Biochemist: Which surface of the human Frizzled-5 FZ domain does this antibody Fv cover?

The target is: SKAPVCQEITVPMCRGIGYNLTHMPNQFNHDTQDEAGLEVHQFWPLVEIQCSPDLRFFLCSMYTPICLPDYHKPLPPCRSVCERAKAGCSPLMRQYGFAWPERMSCDRLPVLGRDAEVLCMDY

The starting design is: VH: EVQLVQSGAEVKKPGASVKVSCKASGYTFTSHYMHWVRQAPGQGLEWIGGIFPGIGYTFYRRKFQGRVTMTADTSTSTVYMELSSLRSEDTAVYYCARQENLEYYFLYWGQGTLVTVSS VL: DVQVTQSPSSLSASVGDRVTITCRSSESSLNIFGKNDLSWYLHKPGKAPQLLIYEASKRASGVPDRFSGSGSGTDFTLTISSLQPEDFATYYCQQAKDLSTTFGQGTKVEIK

The two are predicted to dock like this:
Amino acid sequence: SKAPVCQEITVPMCRGIGYNLTHMPNQFNHDTQDEAGLEVHQFWPLVEIQCSPDLRFFLCSMYTPICLPDYHKPLPPCRSVCERAKAGCSPLMRQYGFAWPERMSCDRLPVLGRDAEVLCMDY
Amino acid sequence: EVQLVQSGAEVKKPGASVKVSCKASGYTFTSHYMHWVRQAPGQGLEWIGGIFPGIGYTFYRRKFQGRVTMTADTSTSTVYMELSSLRSEDTAVYYCARQENLEYYFLYWGQGTLVTVSS
Amino acid sequence: DVQVTQSPSSLSASVGDRVTITCRSSESSLNIFGKNDLSWYLHKPGKAPQLLIYEASKRASGVPDRFSGSGSGTDFTLTISSLQPEDFATYYCQQAKDLSTTFGQGTKVEIK
């Protein structure tokens, strides 16, 4: 089987977020960063109104997941990052008639420190 | 009041380029995608692409990739669309249209700019 | 690319008739926010397109209640309950997906 190959992040929204390498496919089955970018850039209007300082990092951790050459297990964002982004942005989204997206559900993400064998990113 | 005011009609020869402007007012220019749509005579509406002003992120329909360039000047709240290597098929009325928040529908349109490509 | 097909391509009707136009797409219009990104426009020569319906079924401000939209997924319908003289125009559906958008080929409505 083919090991995932780390690649430099080329998605404009996700440059400068604290890591430089990602892998594809992501959890949304985007085969290329261009595909991931087409979806994540739909959030530009929300990112630009700055409803949460955690939103951009959270989105990028999902769409351009960190790739560590020496660590081959998933490294998702911690639930706390998702919950902070949701708390800041969900009220504004509801004012525009939008629910927090199902694919961004915080419940599926690990809680920092709950399982010693499960790592996650907290910003 | 949101307004989109476009530049005037253009007549070009095949092989030339055209640059159409769209000046926006009445809203926060950098918080909305701006799109371009055209209609050739006897044809339907055709989406060309869009830009997120300020950031400068652009995306184009594949058919136009390589021939179209969209730019924005935030100091004048103006978006530009340049189409190069013009052909007679590019004769059309070109519209700018503002995207509404996270939804891809267009409530506000410019008045249209006729670009005629003829030998 | 998403393919969007309208039916019929043209029709003739009398004032007062009920008119139905359909729009079918090759992919679901349901976006990541749980909304159908399907809109309907009216377009007359010499004027910019006018938004009639967004989110498949919501009327834009100022649009008469004789215009209604329905459907979900890949199949959508615009209905004009009682055609008026000012309604002769070309109608377009528009579907968005991943920043890209596609208009249907148009339906020309002529009043007899």

Structural biologist: A largely helical face and its neighbouring loops, mixing hydrophobic and polar side chains. Every structure and binding outcome here is a computer prediction, not a measurement. Numbering runs sequentially along each chain. HC and LC mark the binder's heavy and light chains, and unmarked residues are the target's.

Biochemist: HC Y33 hydrogen-bonds to the H41 backbone and touches W44 and P45, HC F52 meets W44, P45 and E48, and LC I32 meets E39, F43 and R103. Should I expect HC Y33F, HC F52L and LC I32F together to leave binding intact, or change it?

Structural biologist: Expect a large change for the worse. The backbone bond goes and HC L52 keeps only W44, although LC F32 adds Q42 and P101. The heavy-chain losses may be responsible, but no mutation is isolated. The starting design stays.

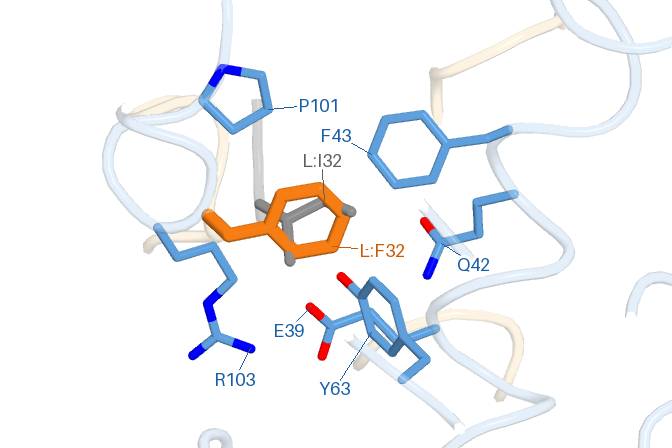
LC I32F near target E39, Q42, F43, P101 and R103, with the old side chain gray, the new one orange and target residues blue. Here and below, any dashes link polar atoms that lie close in one sampled model; the description keeps to bonds found in a majority of the models.

Biochemist: HC N101 only grazes P45 and Y96. True or false: HC N101F weakens binding.

Structural biologist: False, predicted binding strengthens. The ring settles against P45, L46, I49 and Y96, probably filling a hydrophobic patch that the small, polar asparagine leaves uncovered. This becomes the best design so far.

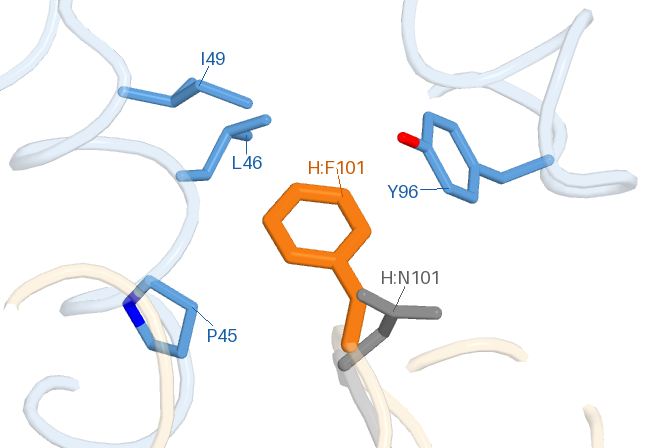
HC N101F with target P45, L46, I49 and Y96.

Biochemist: With HC F101 on that patch, HC I55 touches W44 and E48, and LC D98 touches L38. Assess whether HC I55V, HC F101V and LC D98F damage binding.

Structural biologist: They don't; predicted binding is stable, but the mutant isn't kept. The valines give up E48, L46 and I49, while LC F98 adds packing against E39 and Q42, so gains may offset losses.

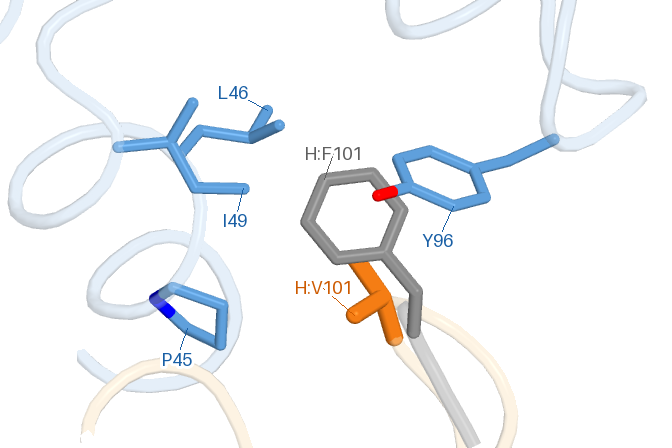
HC F101V with target P45, L46, I49 and Y96.

Biochemist: HC Y57 lies against P12, H41 and W44. Should I expect HC Y57L to change binding?

Structural biologist: Expect it to stay about the same. Leucine reaches only H41, suggesting that the ring's other contacts are dispensable here. Without a gain, tyrosine stays.

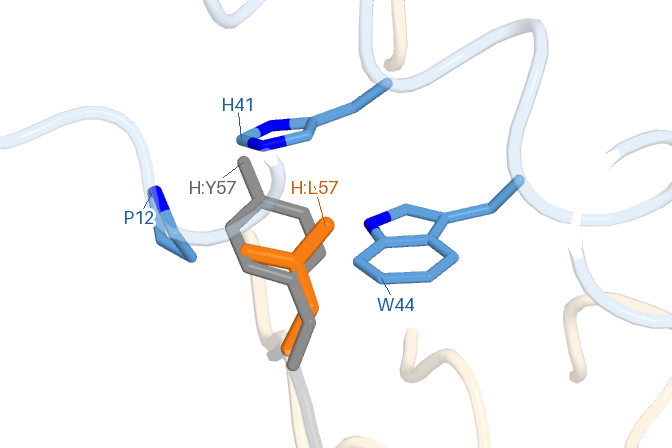
HC Y57L with target P12, H41 and W44.

Biochemist: HC T30 brushes E48, HC F101 covers its hydrophobic patch, and HC E103 rests on F98. True or false: HC T30Y, HC F101G and HC E103V weaken binding.

Structural biologist: True, modelled binding weakens, so they are dropped. HC Y30 and HC V103 keep the old contacts, but HC G101 scarcely reaches even P45. Uncovering the patch is the likeliest cause, though it isn't tested alone.

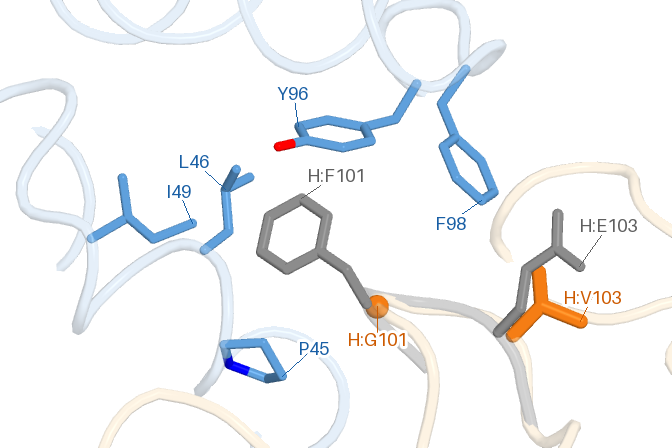
HC F101G and HC E103V with target P45, L46, I49, Y96 and F98.

Biochemist: LC F33 nestles among F43, M93, F98 and P101. Assess whether LC F33N damages binding.

Structural biologist: It doesn't; computed binding holds steady. Asparagine still touches F98 and hydrogen-bonds to the G97 and A99 backbones, which may repay the lost hydrophobic contact. Phenylalanine is retained.

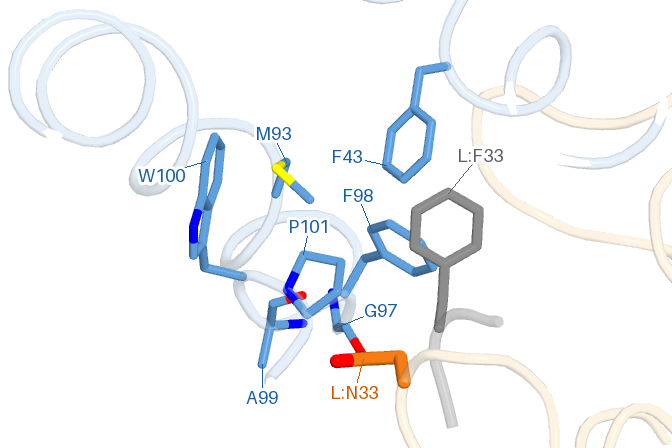
LC F33N with target F43, M93, G97, F98, A99 and P101.

Biochemist: HC F52 spans W44, P45 and E48, and LC D98 touches L38. Should I expect HC F52L with LC D98V to leave binding intact?

Structural biologist: No, expect a change for the worse. LC V98 adds packing against E39 and Q42, but HC L52 holds only W44, and HC Y33 loses P45. The ring may support packing along this helix, though either mutation could contribute. Neither is kept.

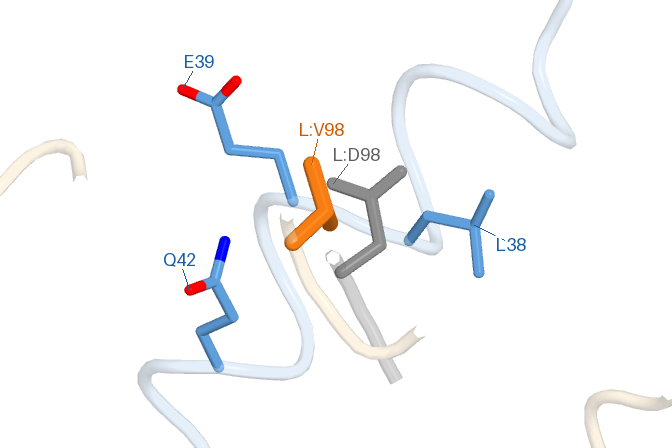
LC D98V with target L38, E39 and Q42.

Biochemist: In the best design so far, LC I32 contacts E39, Q42 and F43. True or false: LC I32Y weakens binding.

Structural biologist: True, though the predicted loss is slight. Tyrosine hydrogen-bonds to Q42 and reaches R103, so the contacts don't explain the decline. Isoleucine stays.

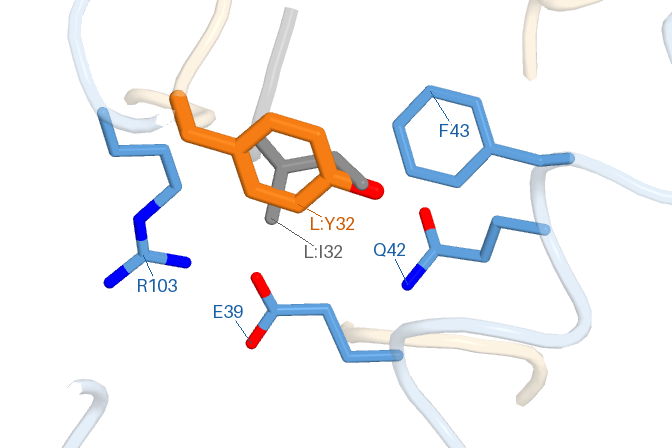
LC I32Y with target E39, Q42, F43 and R103.

Biochemist: HC I55 meets W44 and E48, and HC F101 meets P45, L46, I49 and Y96. Assess whether HC I55H with HC F101Y damages binding.

Structural biologist: It doesn't; predicted binding is little changed. Histidine hydrogen-bonds to E48, while tyrosine loses L46 but bonds to the P45 backbone. The polar gains perhaps only balance lost packing, and neither mutation carries forward.

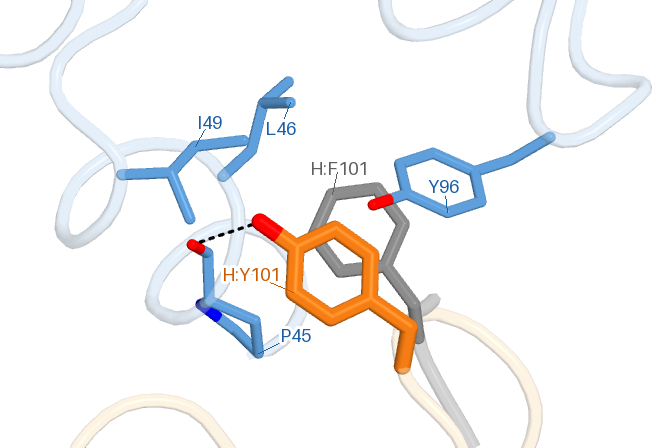
HC F101Y with target P45, L46, I49 and Y96.

Biochemist: LC D98 touches L38, and LC L99 lies along L38, H41 and Q42. Should I expect LC D98S with LC L99Y to change binding?

Structural biologist: Yes, for the worse in the prediction. Serine only skims L38 and Q42, and tyrosine misses H41. The pair may fit this helix less closely, and both are set aside.

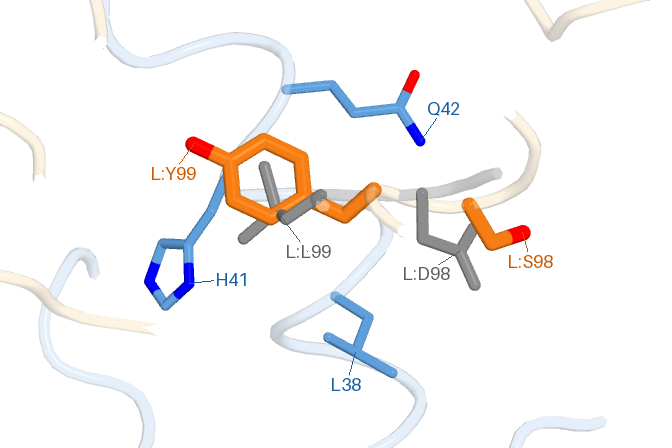
LC L99Y and LC D98S with target L38, H41 and Q42.

Biochemist: HC S31 hardly reaches P45, E48 and I49, while HC I55 leans on W44 and E48. True or false: HC S31I with HC I55Q weakens binding.

Structural biologist: False, it is predicted to bind more strongly. Isoleucine presses against E48 and I49, and glutamine keeps W44 while hydrogen-bonding to E48. Added hydrophobic cover and a donor for the carboxylate could both help. The pair joins the best design so far.

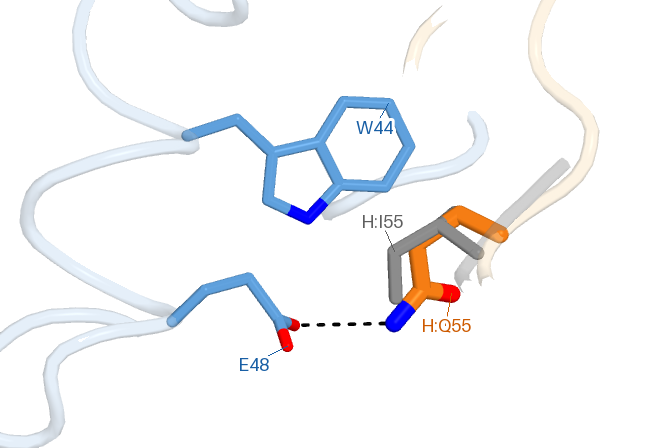
HC I55Q with target W44 and E48.

Biochemist: HC E103 rests on F98, LC I32 on E39, Q42 and F43, and LC L99 on L38, H41 and Q42. Assess whether HC E103H, LC I32F and LC L99F damage binding.

Structural biologist: They don't; modelled binding stays level. Histidine bonds to the Y96 backbone, LC F32 trades Q42 for P101, R103 and M104, and LC F99 keeps leucine's partners. LC D98 loses a hydrogen bond to Q42, possibly cancelling any gain. None is adopted.

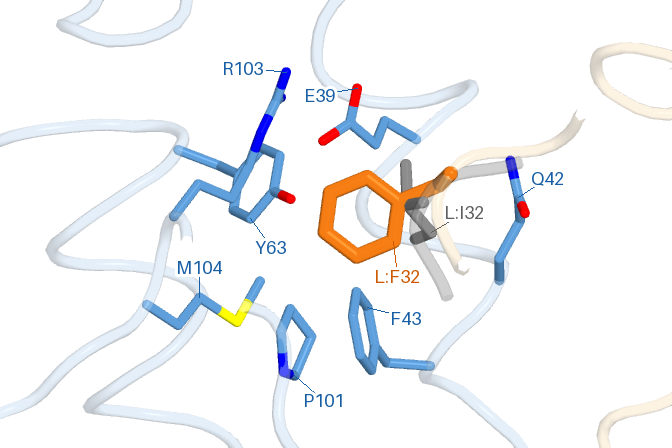
LC I32F with target E39, Q42, F43, P101, R103 and M104.

Biochemist: So LC L99 still covers L38, H41 and Q42. Should I expect LC L99S to leave binding intact, or change it?

Structural biologist: Expect it to remain essentially intact. Serine exchanges that packing for a hydrogen bond to the L38 backbone, suggesting that bulk isn't essential here. Leucine is kept.

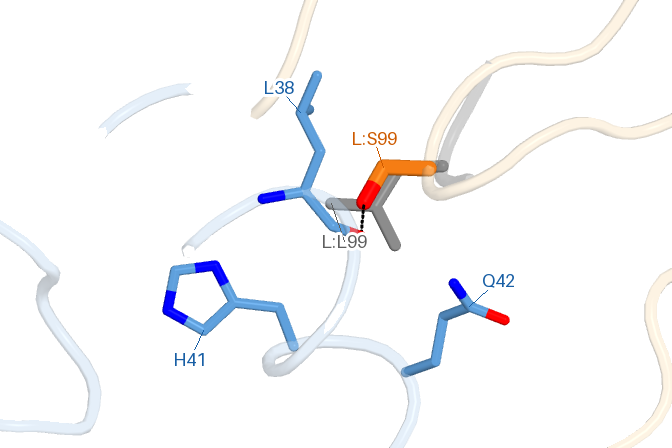
LC L99S with target L38, H41 and Q42.

Biochemist: LC F33 sits among F43, M93, F98 and P101. LC D98 touches L38 and bonds to Q42, close to the similarly charged E39. True or false: LC F33Y with LC D98Q weakens binding.

Structural biologist: True, predicted binding is far weaker, and the mutant is dropped. The antibody docks differently, with LC Y33 against F28 and R103 and LC Q98 bonded to H30. The added hydroxyl may not suit the hydrophobic pocket, but the two mutations' effects can't be separated.

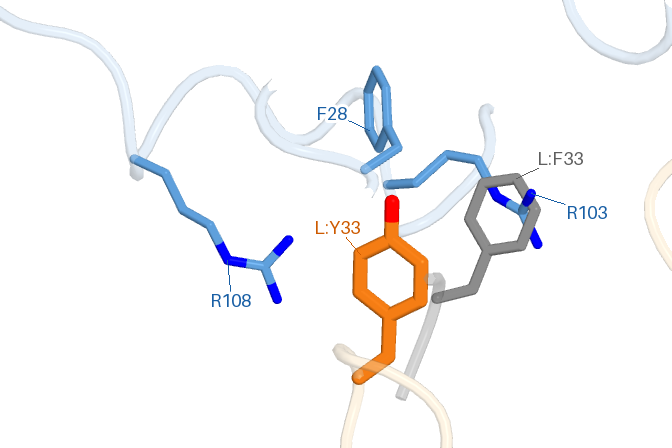
LC F33Y with target F28, R103 and R108, the old binder overlaid on the new pose.

Biochemist: HC E103 touches F98, while LC S29 and LC S100 make no consistent target contact. Assess whether HC E103G, LC S29A and LC S100L damage binding.

Structural biologist: They don't; computed binding improves slightly, and all three carry forward. Glycine nearly lets go of F98 and alanine stays off the target, but LC L100 reaches L38 and HC L102 gains M93 and Y96. That extra hydrophobic contact may explain the gain.

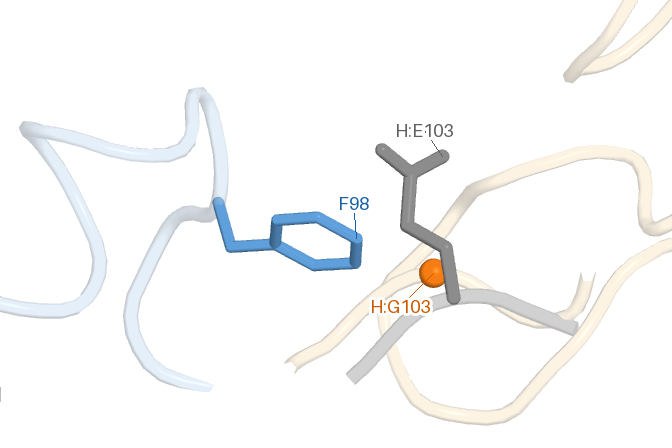
HC E103G with target F98.

Biochemist: LC K35 bonds to the G97 backbone and lies against F98. Should I expect LC K35S to change binding?

Structural biologist: Expect little change. Serine loses the bond and only brushes F98, but LC E55 now contacts that ring, perhaps compensating. Lysine stays.

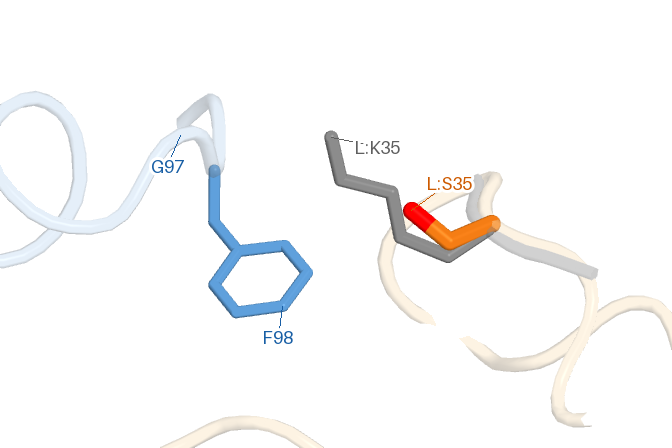
LC K35S with target G97 and F98.

Biochemist: Which design comes out best overall?

Structural biologist: The one carrying HC S31I, HC I55Q, HC N101F, HC E103G, LC S29A and LC S100L. Its predicted binding is far better than the starting design's, and its interface is modelled with confidence.

Its sequence is: VH: EVQLVQSGAEVKKPGASVKVSCKASGYTFTIHYMHWVRQAPGQGLEWIGGIFPGQGYTFYRRKFQGRVTMTADTSTSTVYMELSSLRSEDTAVYYCARQEFLGYYFLYWGQGTLVTVSS VL: DVQVTQSPSSLSASVGDRVTITCRSSESALNIFGKNDLSWYLHKPGKAPQLLIYEASKRASGVPDRFSGSGSGTDFTLTISSLQPEDFATYYCQQAKDLLTTFGQGTKVEIK

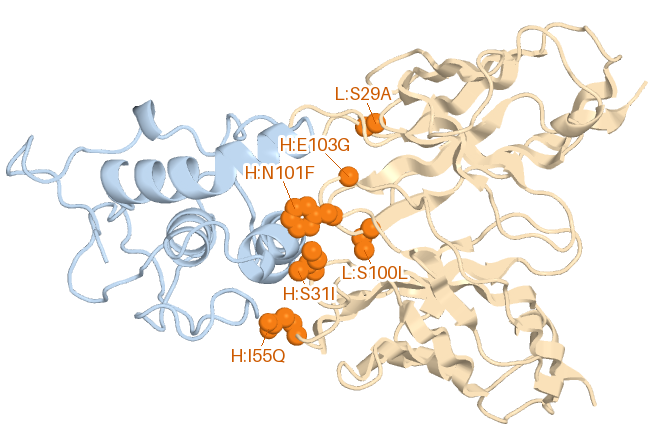
The whole final complex, with the target pale blue, the binder pale orange and side chains that differ from the start as orange spheres.

Biochemist: What does this target want from a binder?

Structural biologist: The predictions most clearly favor a hydrophobic side chain at HC 101, covering P45, L46, I49 and Y96. Phenylalanine helps on its own, while valine and tyrosine hold level alongside other mutations. They also favor hydrophobic HC I31 paired with a hydrogen-bond donor, HC Q55, around E48. HC Y33 and HC F52 supply rings along the helix from H41 to E48, while HC L102 and LC F33 cover M93 and F98. Leucine at LC 100, against L38, may add a little.

Smaller side chains are tolerated individually at HC 57, LC 33, LC 35 and LC 99, sometimes with backbone hydrogen bonds replacing packing. The predictions lean slightly against LC I32Y. They argue more plainly against the combinations containing HC F52L, HC F101G or LC L99Y, and most strongly against HC Y33F with HC F52L and LC I32F, or LC F33Y with LC D98Q.